Side-chain replacements in an antibody Fv against a Crassostrea tripartite motif protein

The target was tripartite motif-containing protein 2-like from Crassostrea, possibly a single domain of it.

Target sequence: MAENNNGDICVSDRNAGAVVVIDRKGRVRFRYDGTSAGMKGLLSLQCIVTDAWGHIIVADVNNACLHILDQNGNFLRYVDNRKLIKPVGLSIDTKGRLWVALSGTGEIKVIEYLK

Starting Fv, numbered sequentially along each chain: VH: EVQLQQSGAELVKPGASVKLSCTASGFDFPLYDIHWVKQRPEQGLEWIGRIVPINGYTKYDPKFQGKATITADTSSNTAYLQLSSLTSEDTAVYYCARMPSEDYWGQGTTLTVSS VL: DIVLTQSQKFMSTSVGDRVSVTCKASQNVYLTLAWYQQKPGQSPKALIYSADNRQSGVPDRFTGSGSGTDFTLTISNVQSEDLAEYFCQQHDGGVYTFGGGTKLEIK

The predicted pose of the binder on its target:
Amino acid sequence: MAENNNGDICVSDRNAGAVVVIDRKGRVRFRYDGTSAGMKGLLSLQCIVTDAWGHIIVADVNNACLHILDQNGNFLRYVDNRKLIKPVGLSIDTKGRLWVALSGTGEIKVIEYLK
Amino acid sequence: EVQLQQSGAELVKPGASVKLSCTASGFDFPLYDIHWVKQRPEQGLEWIGRIVPINGYTKYDPKFQGKATITADTSSNTAYLQLSSLTSEDTAVYYCARMPSEDYWGQGTTLTVSS
Amino acid sequence: DIVLTQSQKFMSTSVGDRVSVTCKASQNVYLTLAWYQQKPGQSPKALIYSADNRQSGVPDRFTGSGSGTDFTLTISNVQSEDLAEYFCQQHDGGVYTFGGGTKLEIK
Repeated sequence: MAENNNGDICVSDRNAGAVVVIDRKGRVRFRYDGTSAGMKGLLSLQCIVTDAWGHIIVADVNNACLHILDQNGNFLRYVDNRKLIKPVGLSIDTKGRLWVALSGTGEIKVIEYLK
Repeated sequence: EVQLQQSGAELVKPGASVKLSCTASGFDFPLYDIHWVKQRPEQGLEWIGRIVPINGYTKYDPKFQGKATITADTSSNTAYLQLSSLTSEDTAVYYCARMPSEDYWGQGTTLTVSS
Repeated sequence: DIVLTQSQKFMSTSVGDRVSVTCKASQNVYLTLAWYQQKPGQSPKALIYSADNRQSGVPDRFTGSGSGTDFTLTISNVQSEDLAEYFCQQHDGGVYTFGGGTKLEIK
């Protein structure tokens, strides 16, 4: 669960393989299931963070990648080098770098995802 | 202030191609979607597609697959719309815009396809 | 895919009136619905995003409502400068669709 800078609450629905984005009034604003990015099959979504630009960043365990969305749920790109095995932790530091915890290897990777 | 400045009117013959431009200022161009919209007088607004300039990711309405090609050059902060195999159906005003939560539209470019 | 229907192509009203422009989606679009105003000879201008959130600088007389499939733009206390065409737009699933537009005339 993550709060975006517009007051949205971003929640993973693991059974449906979707991100559900809820406004401050508790209404579903939109859902993201990966189909707009051309993905087939269910997403296995572990964690979500948001950034100062309103991006929604979602860890996808099954595809060993991250999905980056804008604040309206539009897919922007993958972070997909097939080295993000079991991404279970996400955080963004004060310099805008994305920290990814990988449960399979115990590694932490630092990614400049806006460049 | 945010501006989207579009190229001037075009008069072209059927069967030709044309490339329309949209130059951005006042924001971090590589990080924001640029959309293209077609407007014909009695037919309203039609979304053509969008580009994410930093990585070149595009999404098109299926009706414009094969007709339209959207590109971007981050060194000049310019997005482009190329239309191929022009017919009279392509005669329209074409807008570039940031959407949906942003109110920044270009002034429009009139394309006339005539023998 | 998703079709937005604005069944009222033309509407005529008087200054001070209240009018409602409707938009029906062919399937649930949640709150991914926006309203645009286009005055003659101008580019479109966003009025409402996410169904009921007013864009900055848009007068309070413009109100969006609805969710799912049925959406309404209400203009209270219509002013002469509200002469325009009004479009709804949805972006569910990352594909954008516009309604056919509603032309508002002021008598």

All structures and binding outcomes described here were computed, and none was measured.

1. The replacement of heavy-chain Asp33→Gln, in CDR-H1, ranked far lower than the starting design. Asp33 had lain near the like charge of target Asp70, a repulsion that a neutral amide might have relieved. However, the variant could not be placed reliably on the target, so no new contacts were available to explain the decline. The starting design remained the running best.

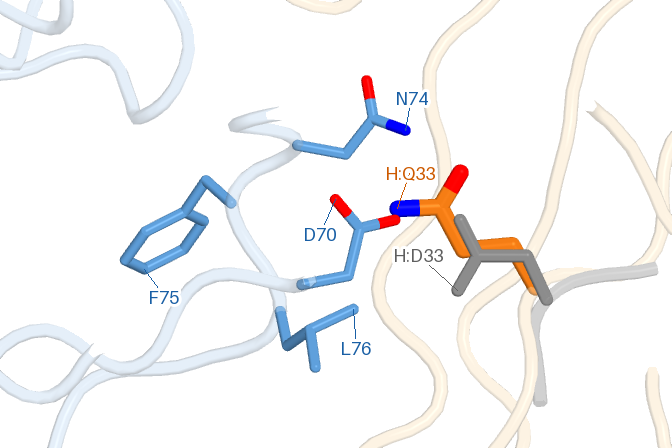
Heavy-chain Asp33→Gln overlaid on the earlier pose, with the old side chain gray, the new one orange, and target Asp70, Asn74, Phe75 and Leu76 blue. Here and below, any dashes link polar atoms that lie close in one sampled model; the text counts only contacts that most of the models share.

2. Heavy-chain Asp33→Gln, now paired with light-chain His91→Tyr in CDR-L3, again underperformed greatly in silico. His91 had rested against target Asn72, but the variant's binding geometry was once more uncertain. The larger ring did not rescue the glutamine, its own effect could not be judged, and neither replacement was kept.

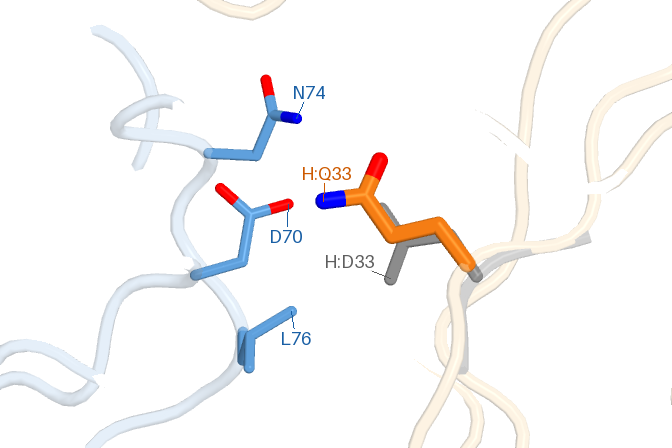
Heavy-chain Asp33→Gln superimposed on the earlier pose, beside target Asp70, Asn74 and Leu76.

3. Heavy-chain Asp28→Thr, in CDR-H1, was expected to enhance affinity and became the running best. Neither residue held a persistent contact with the target in this comparison, so contacts did not explain the gain. Removing a charge or adding a β-branched side chain may have altered the loop's preferred shape.

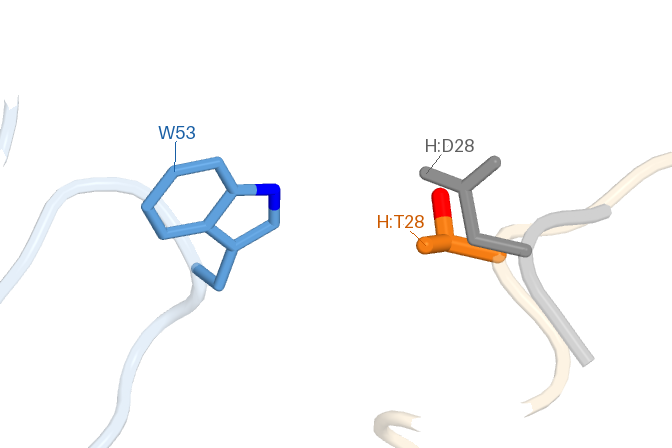
Heavy-chain Asp28→Thr with target Trp53.

4. Together, heavy-chain Phe29→Asp in CDR-H1 and Ile54→Arg in CDR-H2 ranked far higher than the running best, and both were carried forward. Whereas Phe29 had made no lasting contact, Asp29 lay against target Trp53 and His55 and hydrogen-bonded to the histidine. Its neighbors also engaged, with heavy-chain Pro30 meeting target Trp53 and Leu114, and heavy-chain Leu31 meeting target His55. In CDR-H2, Ile54 had packed against target Leu114 and Lys115; Arg54 hydrogen-bonded to the backbone of both and still leaned on Lys115. Heavy-chain Asn55 lost its contact with target Arg77. The small polar aspartate plausibly let CDR-H1 settle onto the target, while arginine offered donors suited to backbone oxygens at the target's C-terminus. Neither replacement could be credited alone.

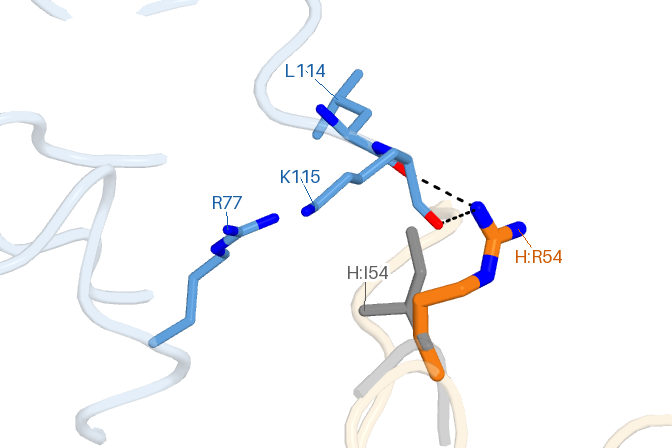
Heavy-chain Ile54→Arg with target Arg77, Leu114 and Lys115.

5. The reversion of heavy-chain Asp29→Phe, combined with heavy-chain Pro100→Tyr in CDR-H3, was expected to reduce affinity sharply and was discarded. Tyr100 met target Asn72 as proline had. Phe29, however, disengaged from target Trp53 and His55, and the contacts that heavy-chain Pro30 and Leu31 had gained in round 4 disappeared. Heavy-chain Arg54 also came near the like charge of target Arg77. Loss of the CDR-H1 patch seemed the likelier cause, although a cost from tyrosine could not be excluded.

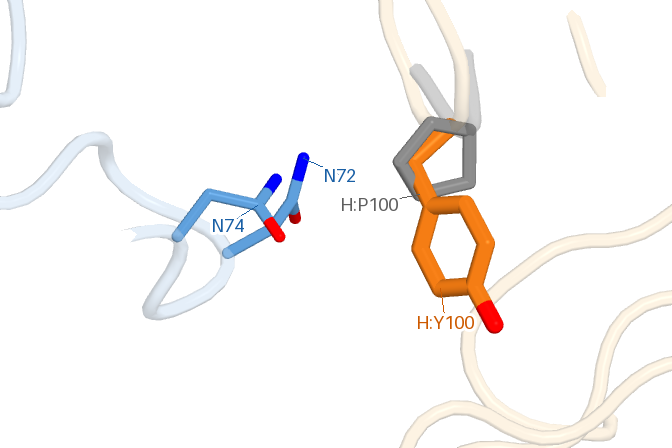
Heavy-chain Pro100→Tyr with target Asn72 and Asn74.

6. With heavy-chain Pro100→Leu and light-chain Tyr30→Phe, the latter in CDR-L1, the design ranked about level with the running best, which was retained. Leucine preserved the contact with target Asn72. Phenylalanine kept the tyrosine's packing against target Val28 and Arg31 and also reached target Phe30, suggesting that the ring mattered more than its hydroxyl.

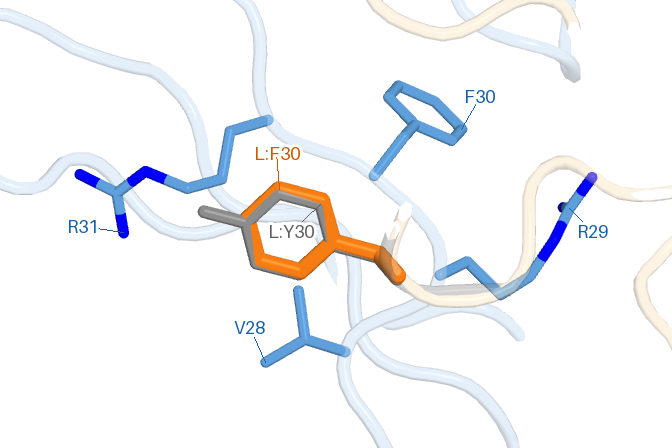
Light-chain Tyr30→Phe with target Val28, Arg29, Phe30 and Arg31.

7. Light-chain Asp52→Val, in CDR-L2, left predicted affinity essentially unchanged and was not adopted. The aspartate had formed salt bridges with target Lys25 and Arg27, whereas valine only grazed Arg27. These ion pairs with a target loop may have contributed little overall, as often happens when water competes for the charges.

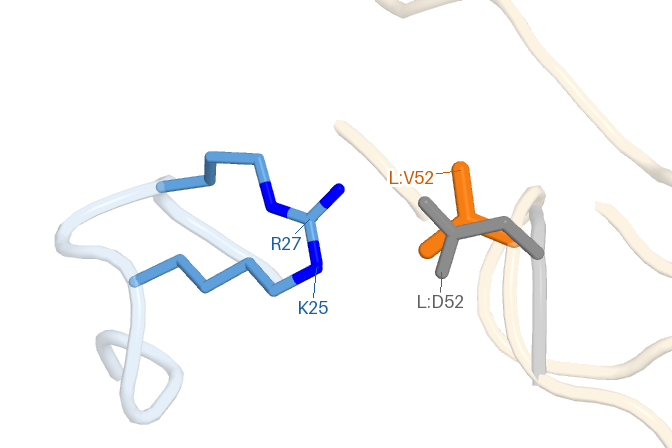
Light-chain Asp52→Val with target Lys25 and Arg27.

8. A variant carrying heavy-chain Asp29→Phe and Arg54→Gly underperformed the running best by a wide margin in silico and was set aside. As in round 5, heavy-chain residues 29 to 31 lost contacts with target Trp53, His55 and Leu114. Glycine also forfeited the hydrogen bonds to the backbone of target Leu114 and Lys115. The result supported the joint importance of the two sites without separating their contributions.

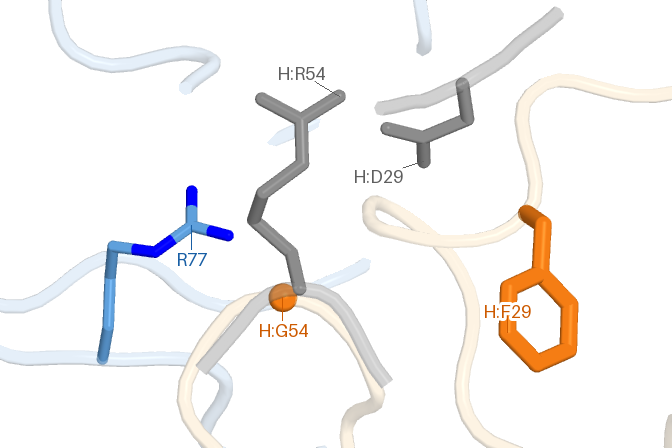
Heavy-chain Asp29→Phe and Arg54→Gly with target Arg77, the old binder overlaid on the new pose.

9. Heavy-chain Arg50→Glu in CDR-H2, together with light-chain Gly93→Ala in CDR-L3, ranked lower and was not kept. Arg50 had lain against target Asn74 and hydrogen-bonded to the backbone of target Phe75; glutamate maintained neither interaction. Light-chain Thr32 also lost contact with target Phe30, while Ala93, like the glycine, merely brushed target Ser36. The arginine's removal was the more plausible cause, since glutamate is shorter and cannot donate to a backbone carbonyl, but it was not tested alone.

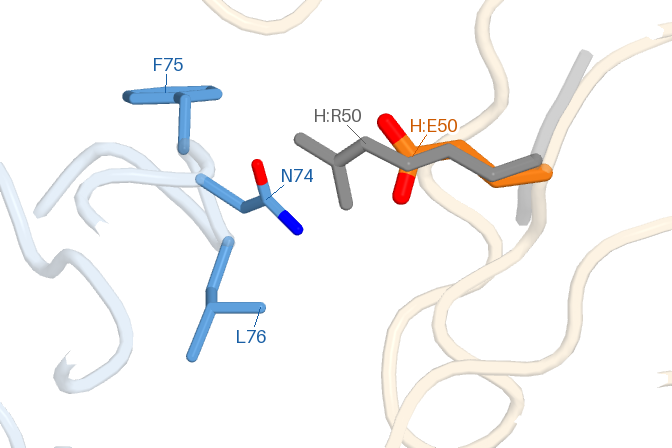
Heavy-chain Arg50→Glu with target Asn74, Phe75 and Leu76.

10. Heavy-chain Val52→Met in CDR-H2 and light-chain Leu31→Asn in CDR-L1 were jointly expected to reduce affinity greatly, and both were dropped. Val52 had contacted target Leu76. Light-chain Leu31 had lain along target Arg27, Val28 and Arg29, sharing a main-chain hydrogen bond with Arg29. No dependable model of the new complex emerged, so crowding by methionine and loss of nonpolar packing with asparagine remained conjectures.

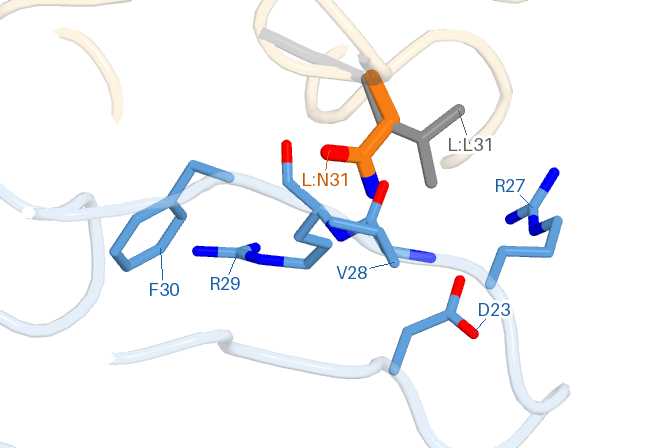
Light-chain Leu31→Asn overlaid on the earlier pose, with target Asp23, Arg27, Val28, Arg29 and Phe30.

11. The combination of heavy-chain Tyr57→Arg in CDR-H2 and Ser101→Thr in CDR-H3 performed about as well in silico as the running best, without displacing it. Arginine lost the tyrosine's hydrogen bond to the backbone of target Ser36 but still lay against target Phe75, its long side chain perhaps standing in for the ring. Threonine retained the serine's hydrogen bonds to target Gln71 and Asn72.

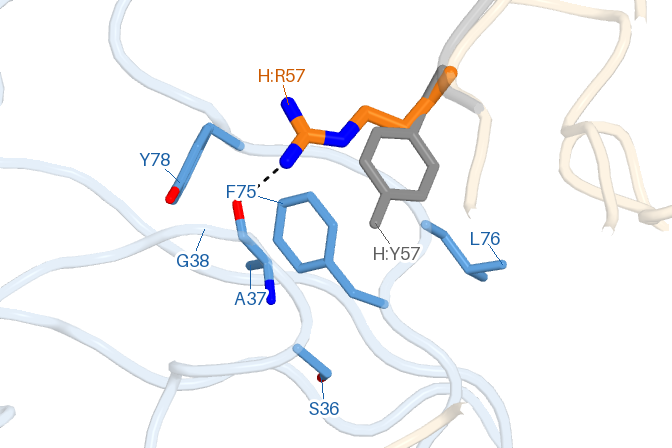
Heavy-chain Tyr57→Arg with target residues including Ser36, Phe75 and Leu76.

12. On its own, heavy-chain Ser101→Thr made no appreciable difference to the ranking, and serine stayed. Here threonine hydrogen-bonded to target Asn72 but not to Gln71, so the latter bond appeared dispensable. The result also implied that Tyr57→Arg had been roughly neutral in round 11.

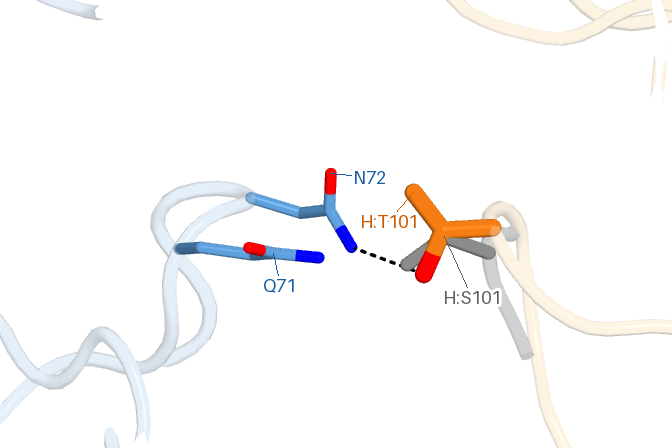
Heavy-chain Ser101→Thr with target Gln71 and Asn72.

13. When heavy-chain Tyr57→Thr accompanied light-chain Leu31→Phe, the design ranked far lower and was rejected. Threonine still contacted target Phe75, and the backbone hydrogen bond moved from target Ser36 to Leu76. Phenylalanine kept the leucine's contacts with target Arg27 and Arg29, including the main-chain bond, but lost target Val28. These modest changes did not fully explain so large a decline. Together with round 10, they hinted that leucine's shape suited this site, although both rounds included a second replacement.

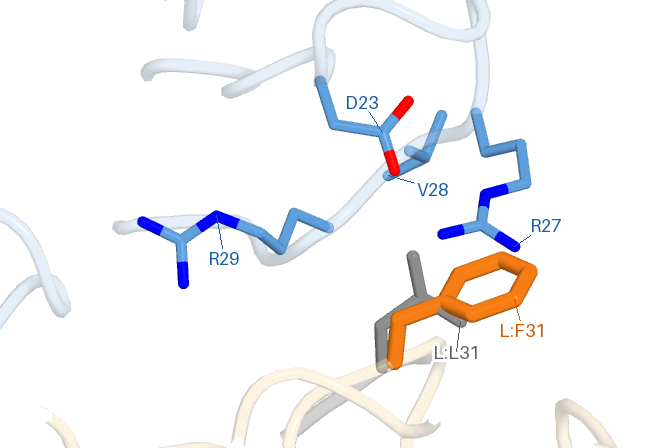
Light-chain Leu31→Phe with target Asp23, Arg27, Val28 and Arg29.

14. Heavy-chain Arg50→Asn with light-chain Tyr30→Ala underperformed severely in silico, leaving the running best in place. Asparagine, like glutamate earlier, did not sustain the contacts with target Asn74 and Phe75, probably for lack of reach. Alanine gave up the ring's packing against target Val28 and Arg31 and only skimmed Val28 and Arg29. Either loss could have contributed, and a new contact between heavy-chain Lys59 and target Ser36 did not compensate.

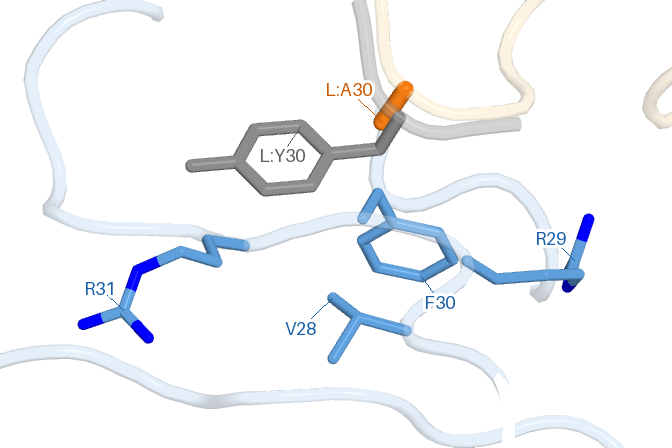
Light-chain Tyr30→Ala with target Val28, Arg29, Phe30 and Arg31.

15. Heavy-chain Pro30→Leu in CDR-H1 and light-chain Tyr49→Arg in the framework were expected to reduce affinity substantially and were not retained. Leucine lost the proline's contacts with target Trp53 and Leu114, while Arg49 made only glancing contact with target Asn72, where tyrosine had made no stable one. The binder shifted, separating heavy-chain Asp29 from target Trp53, breaking its hydrogen bond to target His55, and drawing heavy-chain Leu31 off that histidine. Heavy-chain Tyr32 gained a contact with target Leu76 and heavy-chain Tyr57 a bond to the backbone of target Thr35, but heavy-chain Arg54 approached the positive charge of target Arg77. Proline's rigidity may have held CDR-H1 in place, though its effect was not isolated.

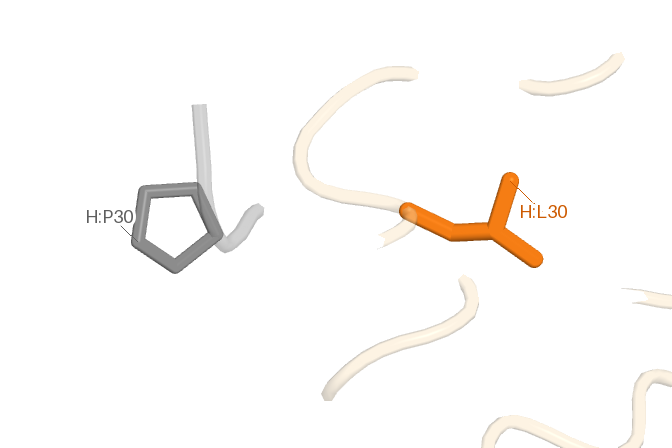
Heavy-chain Pro30→Leu, with the old binder overlaid on the new pose and no target residue near enough to be drawn.

The best design overall was that of round 4, which carried heavy-chain Asp28→Thr, Phe29→Asp and Ile54→Arg. It ranked far higher than the starting design, and its interface was predicted with confidence.

Final sequence: VH: EVQLQQSGAELVKPGASVKLSCTASGFTDPLYDIHWVKQRPEQGLEWIGRIVPRNGYTKYDPKFQGKATITADTSSNTAYLQLSSLTSEDTAVYYCARMPSEDYWGQGTTLTVSS VL: DIVLTQSQKFMSTSVGDRVSVTCKASQNVYLTLAWYQQKPGQSPKALIYSADNRQSGVPDRFTGSGSGTDFTLTISNVQSEDLAEYFCQQHDGGVYTFGGGTKLEIK

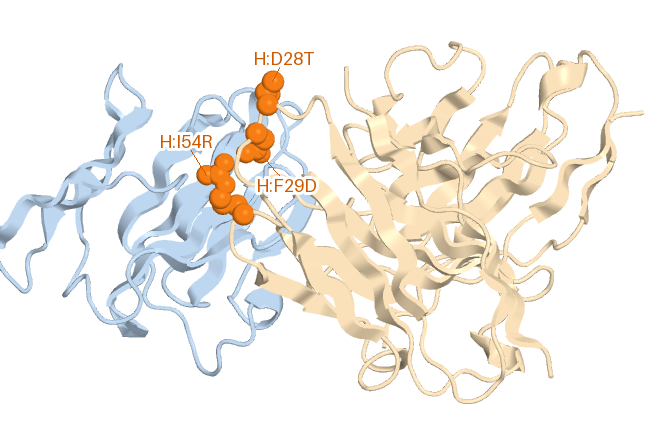
The final complex, with the target pale blue, the binder pale orange and the side chains that differ from the start as orange spheres.

Taken together, the predictions favored a heavy-chain CDR-H1 seated on target Trp53, His55 and Leu114, with threonine at 28, a small hydrogen-bonding aspartate at 29, proline at 30 and leucine at 31. In the final model, that leucine also reached target Ile68, Leu76 and Arg77. They favored long hydrogen-bond donors facing the target backbone, namely heavy-chain Arg50 at target Phe75 and heavy-chain Arg54 at target Leu114 and Lys115, along with the compact heavy-chain Val52 against target Leu76. On the light chain, an aromatic ring at 30 and leucine at 31 suited the target segment from Arg27 to Arg31. Most of these preferences were inferred from paired replacements.

Light-chain Val52 and heavy-chain Arg57, Leu100 and Thr101 were tolerated without predicted benefit. The predictions disfavored variants that disengaged CDR-H1, shortened either of the backbone-binding arginines, removed the ring at light-chain 30 or replaced light-chain Leu31. They also disfavored glutamine at heavy-chain 33, even though the aspartate there lay near a like charge on the target.